# A nanobody against the hydrogenase maturation factor HypA

The nanobody covers a surface of bacterial HypA made largely of loops, with contributions from strands and a short helical segment. Hydrophobic side chains lie there alongside serines, glutamates and an arginine.

Target sequence: MHETALMTNLLAIVERAARDGGGGAVRVVHARIGEFAGVNVEALRFAFEALSPGTAAAGGRLECEIVPLRLRCRSCGADGPSSEFVLACGACGSTDMEIVGGREMEVDYILTDDEPPESGAGR

Starting nanobody, numbered sequentially along the chain: QVQLVESGGGLVQAGGSLRLSCTASGRTSSLYAMAWFRQAPGKEREFLATVRWSSGSTYYMDSVKGRFTISRDKGKNTVYLQMDSLKPEDTAVYYCTAVFIGGDYTPYWGQGTQVTVSS

Structure prediction before any mutation:
Amino acid sequence: MHETALMTNLLAIVERAARDGGGGAVRVVHARIGEFAGVNVEALRFAFEALSPGTAAAGGRLECEIVPLRLRCRSCGADGPSSEFVLACGACGSTDMEIVGGREMEVDYILTDDEPPESGAGR
Amino acid sequence: QVQLVESGGGLVQAGGSLRLSCTASGRTSSLYAMAWFRQAPGKEREFLATVRWSSGSTYYMDSVKGRFTISRDKGKNTVYLQMDSLKPEDTAVYYCTAVFIGGDYTPYWGQGTQVTVSS
């Protein structure tokens, strides 16, 4: 499954971030998912539940921020959010558009238990 | 693999009506939006109307607002253009377009259907 492979990659990133942050259990994984990324968010949540056991994120939750589509006209440089889709640039009429936001598939932060490395080293 | 098939074009007298339809098939990803364009002989291709697939929200160019209505049937992957109060200047080839989520925002185009409005 596409989302299973994506989650495997995301959890590797989460494990590295948790290690770098002192090794506490991950309670929250916050991901940014572009609305145009071709990702089924519900399938991604299912993959998190299936794959997070045995990782630093076991027992945590996945929070997904949906990043809206943002476009730029290649002909005149006009850009903006595409909350109401128009296949042609409103400023110049060109159909030559590029995506400048809304393809994200990333972990932007994690939240871990409040367990500083000194506490662990101290016993 | 993606195919857009238009139908409903033809010859009509001024003041008449036509309903165009366009069915999208062969895709593996979700539709983001469908739209209608037209191109009259010797003129640039003109955007007319669009519908967002998930919400059903619509947008119209002023030239057709109030005369043309775009709608969709999600179950049939079909977009419609109801054209009322047709004028000879509406004579053109009408094109269906679609953009799919997960692509590079490059529209797929149908082959077009001819609409001819006689005076």

At the outset, binder Y32, V99, I101 and Y105 gather around target F36, while binder A35, F37, F47 and T50 cover target V86, L87, A88 and T95. All structures and binding outcomes described here are computed predictions, not measurements. Each candidate mutates the working design, the best binder so far, and is compared with it.

## 1. R52N and T58S

In CDR2, binder R52 forms a salt bridge with target E35, whereas T58 has no lasting contact. In this binder, R52N with T58S is predicted to leave binding about the same, and neither is kept. Neither new residue engages HypA, which suggests that the salt bridge contributes little.

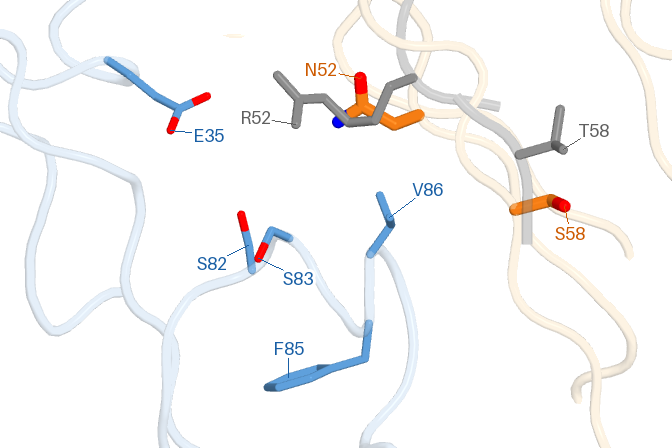
R52N and T58S with target E35, S83 and V86, showing old side chains in gray, new ones in orange and target residues in blue. Here and below, any dashes link polar atoms that lie close in one sampled model; the description keeps to bonds found in a majority of the models.

## 2. R52I

The same arginine, paired with target E35, now becomes isoleucine. R52I seems not to matter for predicted binding and is set aside. I52 rests against target V86, apparently exchanging a dispensable charge pair for an equally modest hydrophobic contact.

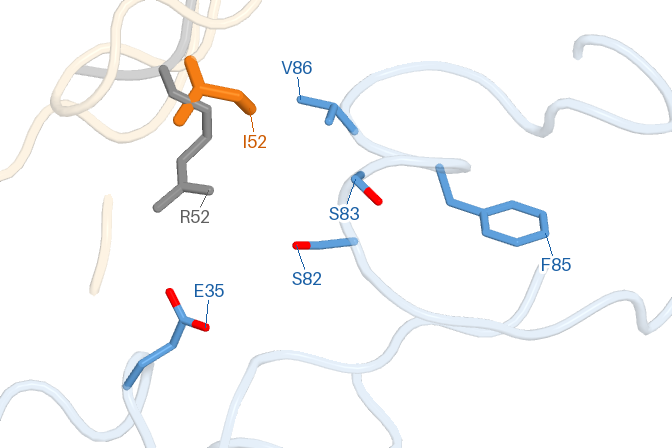
R52I with target E35, F85 and V86.

## 3. A33L, I101T and Y105P

Binder A33 has no stable contact, I101 meets target F36, and Y105 spans target F36, L69, L71, L87, M97 and I99. Modelling the three mutations suggests poorer binding, so they are dropped.

The pose shifts. L33 reaches target S83 and L87, and T101 stays on F36, but P105 retains only F36 and I99. Losing the broad aromatic ring is a plausible cause, although no mutation is isolated.

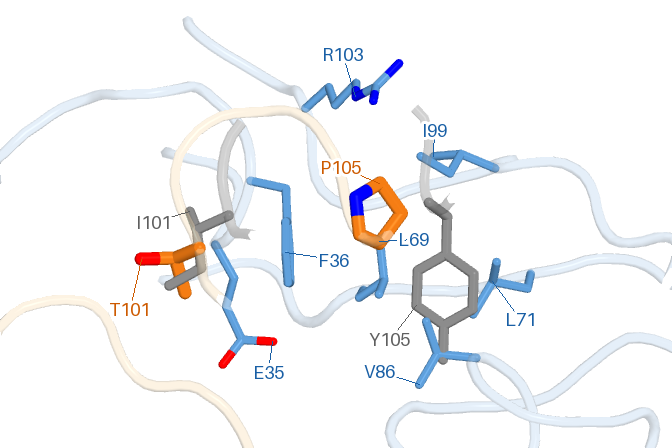
Y105P and I101T with target F36, L69, L71 and I99.

## 4. T58N and Y59R

Neither T58 nor Y59, neighbours in CDR2, touches HypA consistently. The double variant is predicted to bind more tightly and becomes the working design. N58 remains without a partner, and R59 only grazes target S83 and V86. A long, positive side chain may suit the surroundings of target E84, but these faint contacts do not explain the gain.

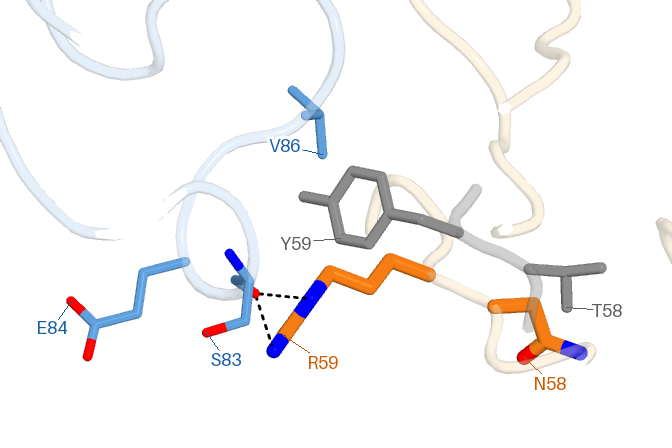
Y59R and T58N with target S83, E84 and V86.

## 5. Y32V

In CDR1, Y32 lies against target F36 and L69 and hydrogen bonds to S82. The prediction for Y32V is a large loss of binding, and tyrosine stays. The variant cannot be placed reliably on HypA. Valine probably lacks the reach to cover the hydrophobic pair, and it has no hydroxyl to offer the serine.

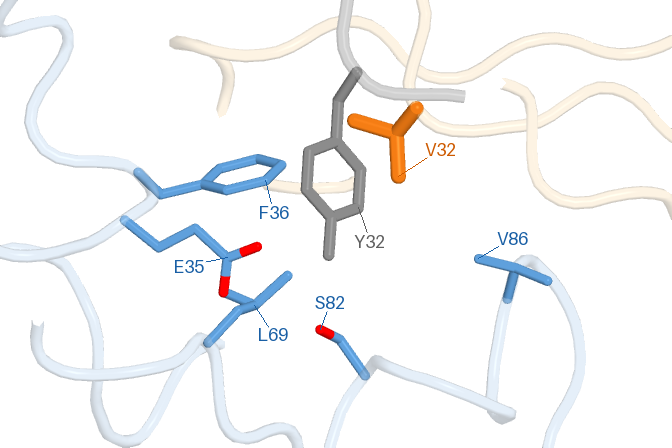
Y32V with target F36, L69 and S82.

## 6. Y105E

In the working design, Y105 of CDR3 covers target F36, L69, L71, M97 and I99. In this binder, Y105E sharply reduces predicted binding and is discarded. No dependable bound arrangement emerges. Burying a carboxylate among these nonpolar side chains would likely strip it of water without supplying a compensating partner.

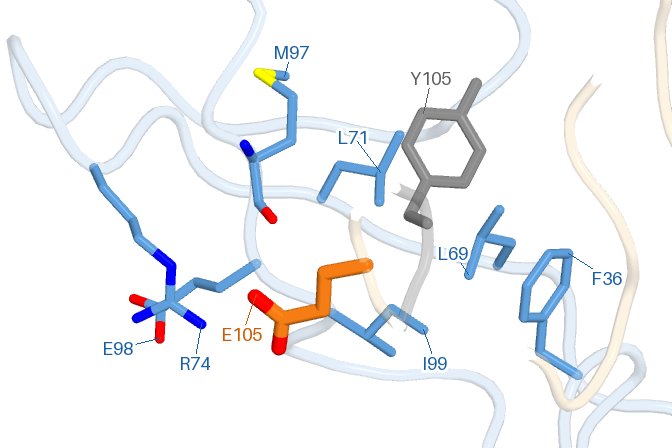
Y105E, laid onto the earlier design's pose, with target F36, L69, L71, M97 and I99.

## 7. V99F

Binder V99, in CDR3, sits against target L87. V99F seems to hurt predicted binding severely, so valine is retained. The position of the bound nanobody becomes uncertain, leaving no contacts to interpret. One reasonable inference is that the space beside target L87 accepts a small branched side chain but not a phenyl ring.

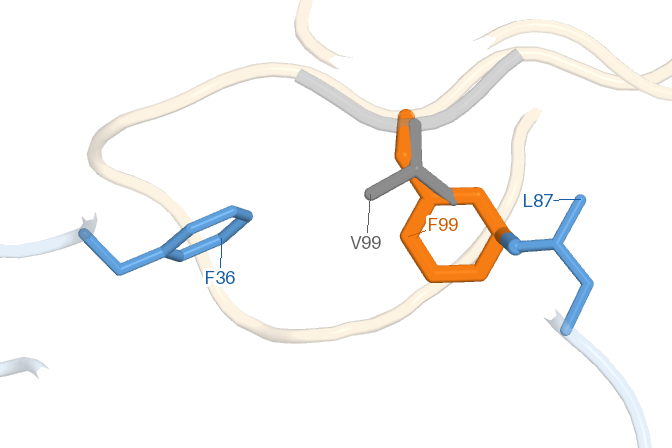
V99F with target F36 and L87.

## 8. R59W, I101L and G102V

Binder R59 brushes target S83 and V86, I101 rests on F36, and G102 skims F36, G38 and R103. Modelling this combination suggests weaker binding, and the working design stands.

W59 grazes only target S83, L101 keeps F36, and V102 has no steady partner. Binder Y105 loses target M97, although binder Y32 and Y105 each gain a hydrogen bond. The lost charge or reduced flexibility in CDR3 could be responsible, but the effects cannot be separated.

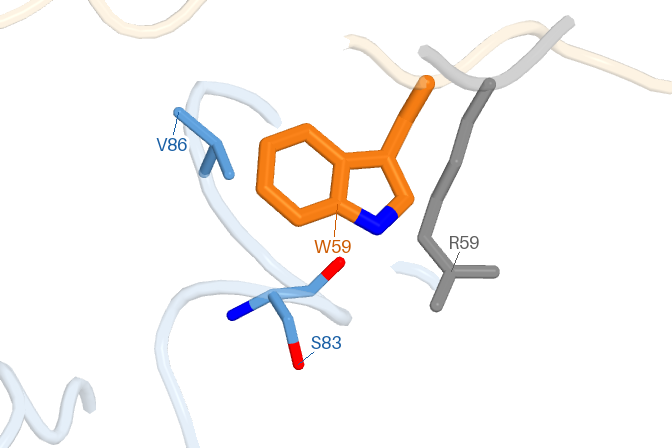
R59W with target S83 and V86.

## 9. R59Y and Y105F

Binder R59, lightly touching target S83 and V86, reverts to tyrosine, while Y105, on the patch around target L71, loses its hydroxyl. Taken as a whole, this variant is expected to bind less tightly and is not adopted.

Y59 meets target E84. F105 preserves the ring's contacts and adds target L87, while binder Y32 loses its hydrogen bond to target S82. With the ring's packing intact, a polar cause seems likely, though either mutation could supply it.

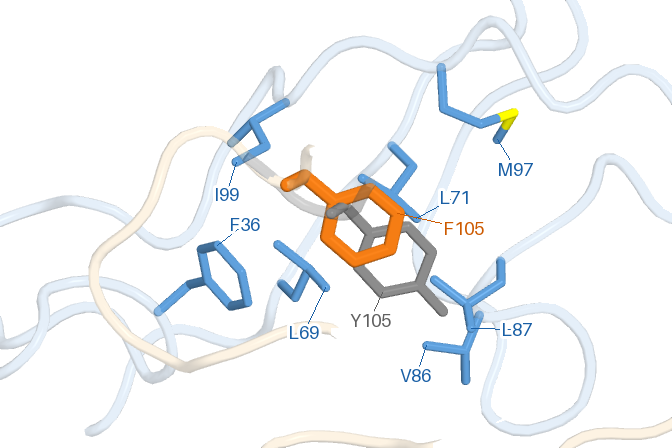
Y105F with target F36, L69, L71, L87, M97 and I99.

## 10. D104L and Y105W

Binder D104 has marginal contact with target M97, I99 and R103, and Y105 covers target F36, L69, L71, M97 and I99. The prediction for this pair is essentially unchanged binding, and neither is carried forward. L104 remains peripheral, while W105 trades target F36 for L87. The patch appears to accommodate another large aromatic, at least alongside D104L.

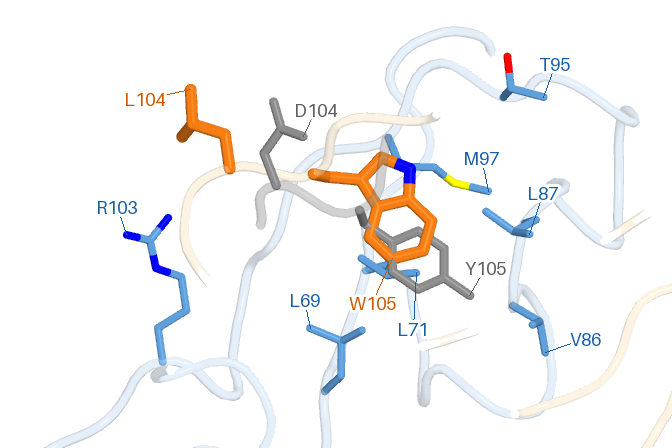
Y105W and D104L with target L69, L71, L87, M97 and R103.

## 11. I101A

Binder I101 leans on target F36 from CDR3. In this binder, I101A boosts predicted binding and joins the working design. Alanine still reaches target F36, binder Y32 gains packing and a hydrogen bond with target E35, and binder R59 settles against target E84. Removing bulk may let the surrounding loops seat more closely.

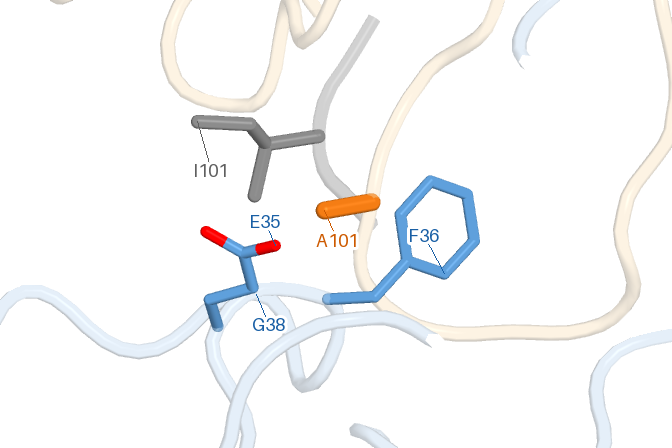
I101A with target E35, F36 and G38.

## 12. Y32T and G103Y

Binder Y32 now hydrogen bonds to target E35 and contacts F36, L69 and V86, while the backbone of binder G103 bonds to target R103. The two mutations seem to damage predicted binding greatly and are rejected. No trustworthy pose is obtained. Shortening Y32 could suffice, as Y32V suggests, so the cost of replacing the glycine remains unknown.

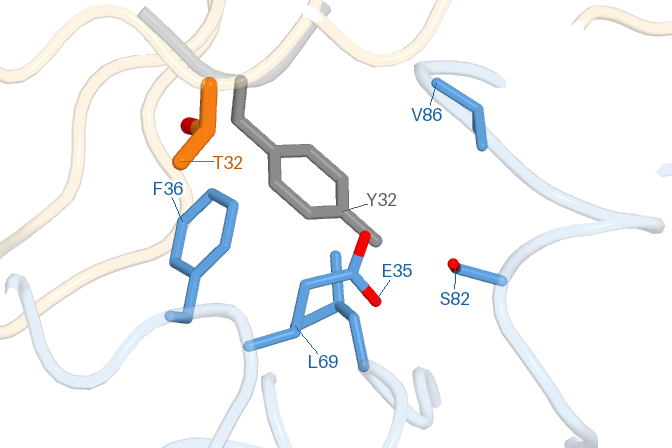
Y32T with target E35, F36, L69 and V86.

## 13. S55G, S57R and D104E

Binder S55 and S57, in CDR2, lack stable contacts, and D104 only just reaches target F36 and R103. Modelling these mutations suggests much better binding, and all three enter the working design.

E104 forms a salt bridge with target R103, whereas G55 and R57 remain unengaged. Binder Y32, T97 and V99 gain packing against target S82, L87 and F36, respectively, and binder Y105 leaves F36. Glutamate's extra methylene plausibly brings its charge within reach, but the CDR2 mutations may contribute indirectly.

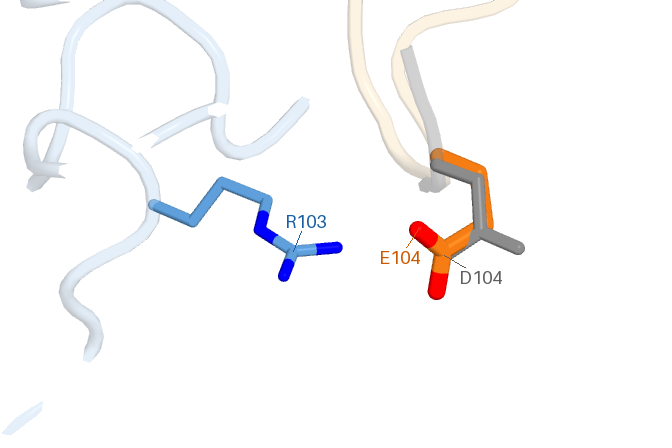
D104E with target R103.

## 14. R59Y

By now, binder R59 hydrogen bonds to the backbone of target S83, V86 and A88 and lies along E84. Taken alone, R59Y is predicted to bind far less tightly, so arginine stays.

Y59 merely brushes target E84, and binder Y32 and T97 lose their packing on target S82 and L87. Arginine can donate hydrogen bonds to several carbonyls at once, which a single hydroxyl is unlikely to replace. This comparison isolates position 59 and supports a role for it in candidate 4.

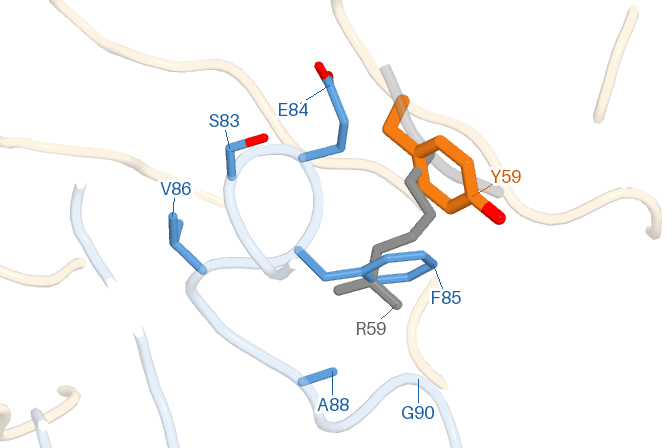
R59Y with target S83, E84, V86 and A88.

## 15. A33W, R52T and T97I

Binder A33 and R52 both contact target V86, and binder T97 touches target L87. The prediction for this trio is greatly reduced binding, and none is kept.

W33 meets target F85, T52 and I97 disengage, and binder Y32 loses target S82 and V86. Since position 52 tolerates replacement in the starting design, crowding by tryptophan or the lost L87 contact seems the likelier cause, though neither is tested alone.

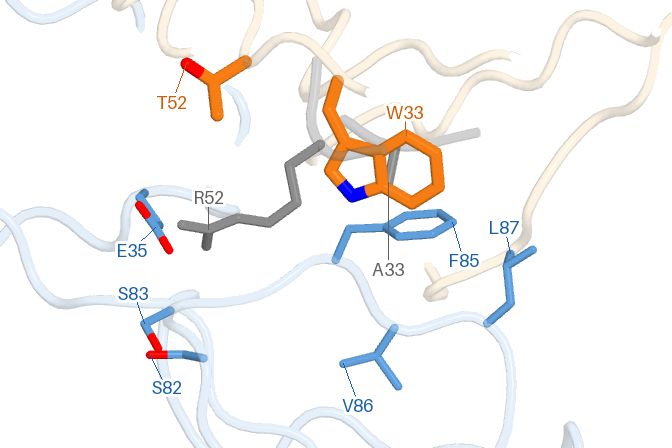
A33W and R52T with target S82, F85, V86 and L87.

## The final design and what HypA favors

Candidate 13 is the best design overall, with far better predicted binding than the start. It carries S55G, S57R, T58N, Y59R, I101A and D104E, and its interface is modelled with confidence.

Final sequence: QVQLVESGGGLVQAGGSLRLSCTASGRTSSLYAMAWFRQAPGKEREFLATVRWSGGRNRYMDSVKGRFTISRDKGKNTVYLQMDSLKPEDTAVYYCTAVFAGGEYTPYWGQGTQVTVSS

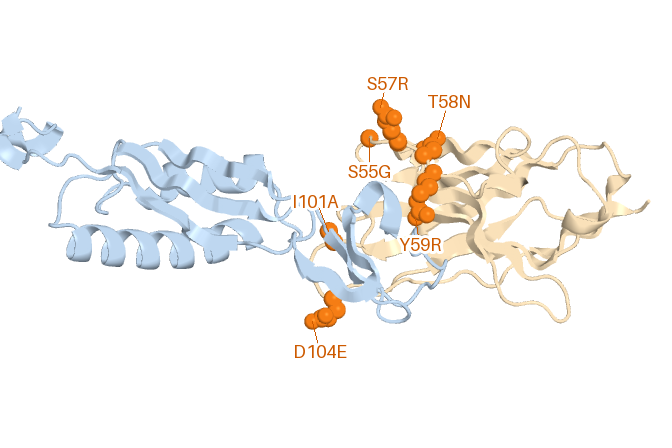
The final complex, with HypA in pale blue, the nanobody in pale orange and side chains that differ from the start as orange spheres.

The predictions favor two aromatic anchors on the binder. Y32 combines packing on target F36, L69 and V86 with hydrogen bonds to E35 and S82. Position 105 needs a large ring, tyrosine or possibly tryptophan, over target L71, M97 and I99. Around these anchors, they favor arginine at binder 59 to grip the backbone of target S83, V86 and A88, and probably glutamate at binder 104 to pair with target R103.

Compact binder residues suit the surface around target F36 and L87: valine at 99, alanine at 101 and, less certainly, the existing A33, T97, G102 and G103. Binder position 52 appears permissive, at least early on. The predictions argue against shortening Y32, placing a negative charge at 105, restoring tyrosine at 59 or forcing a bulky ring into 99.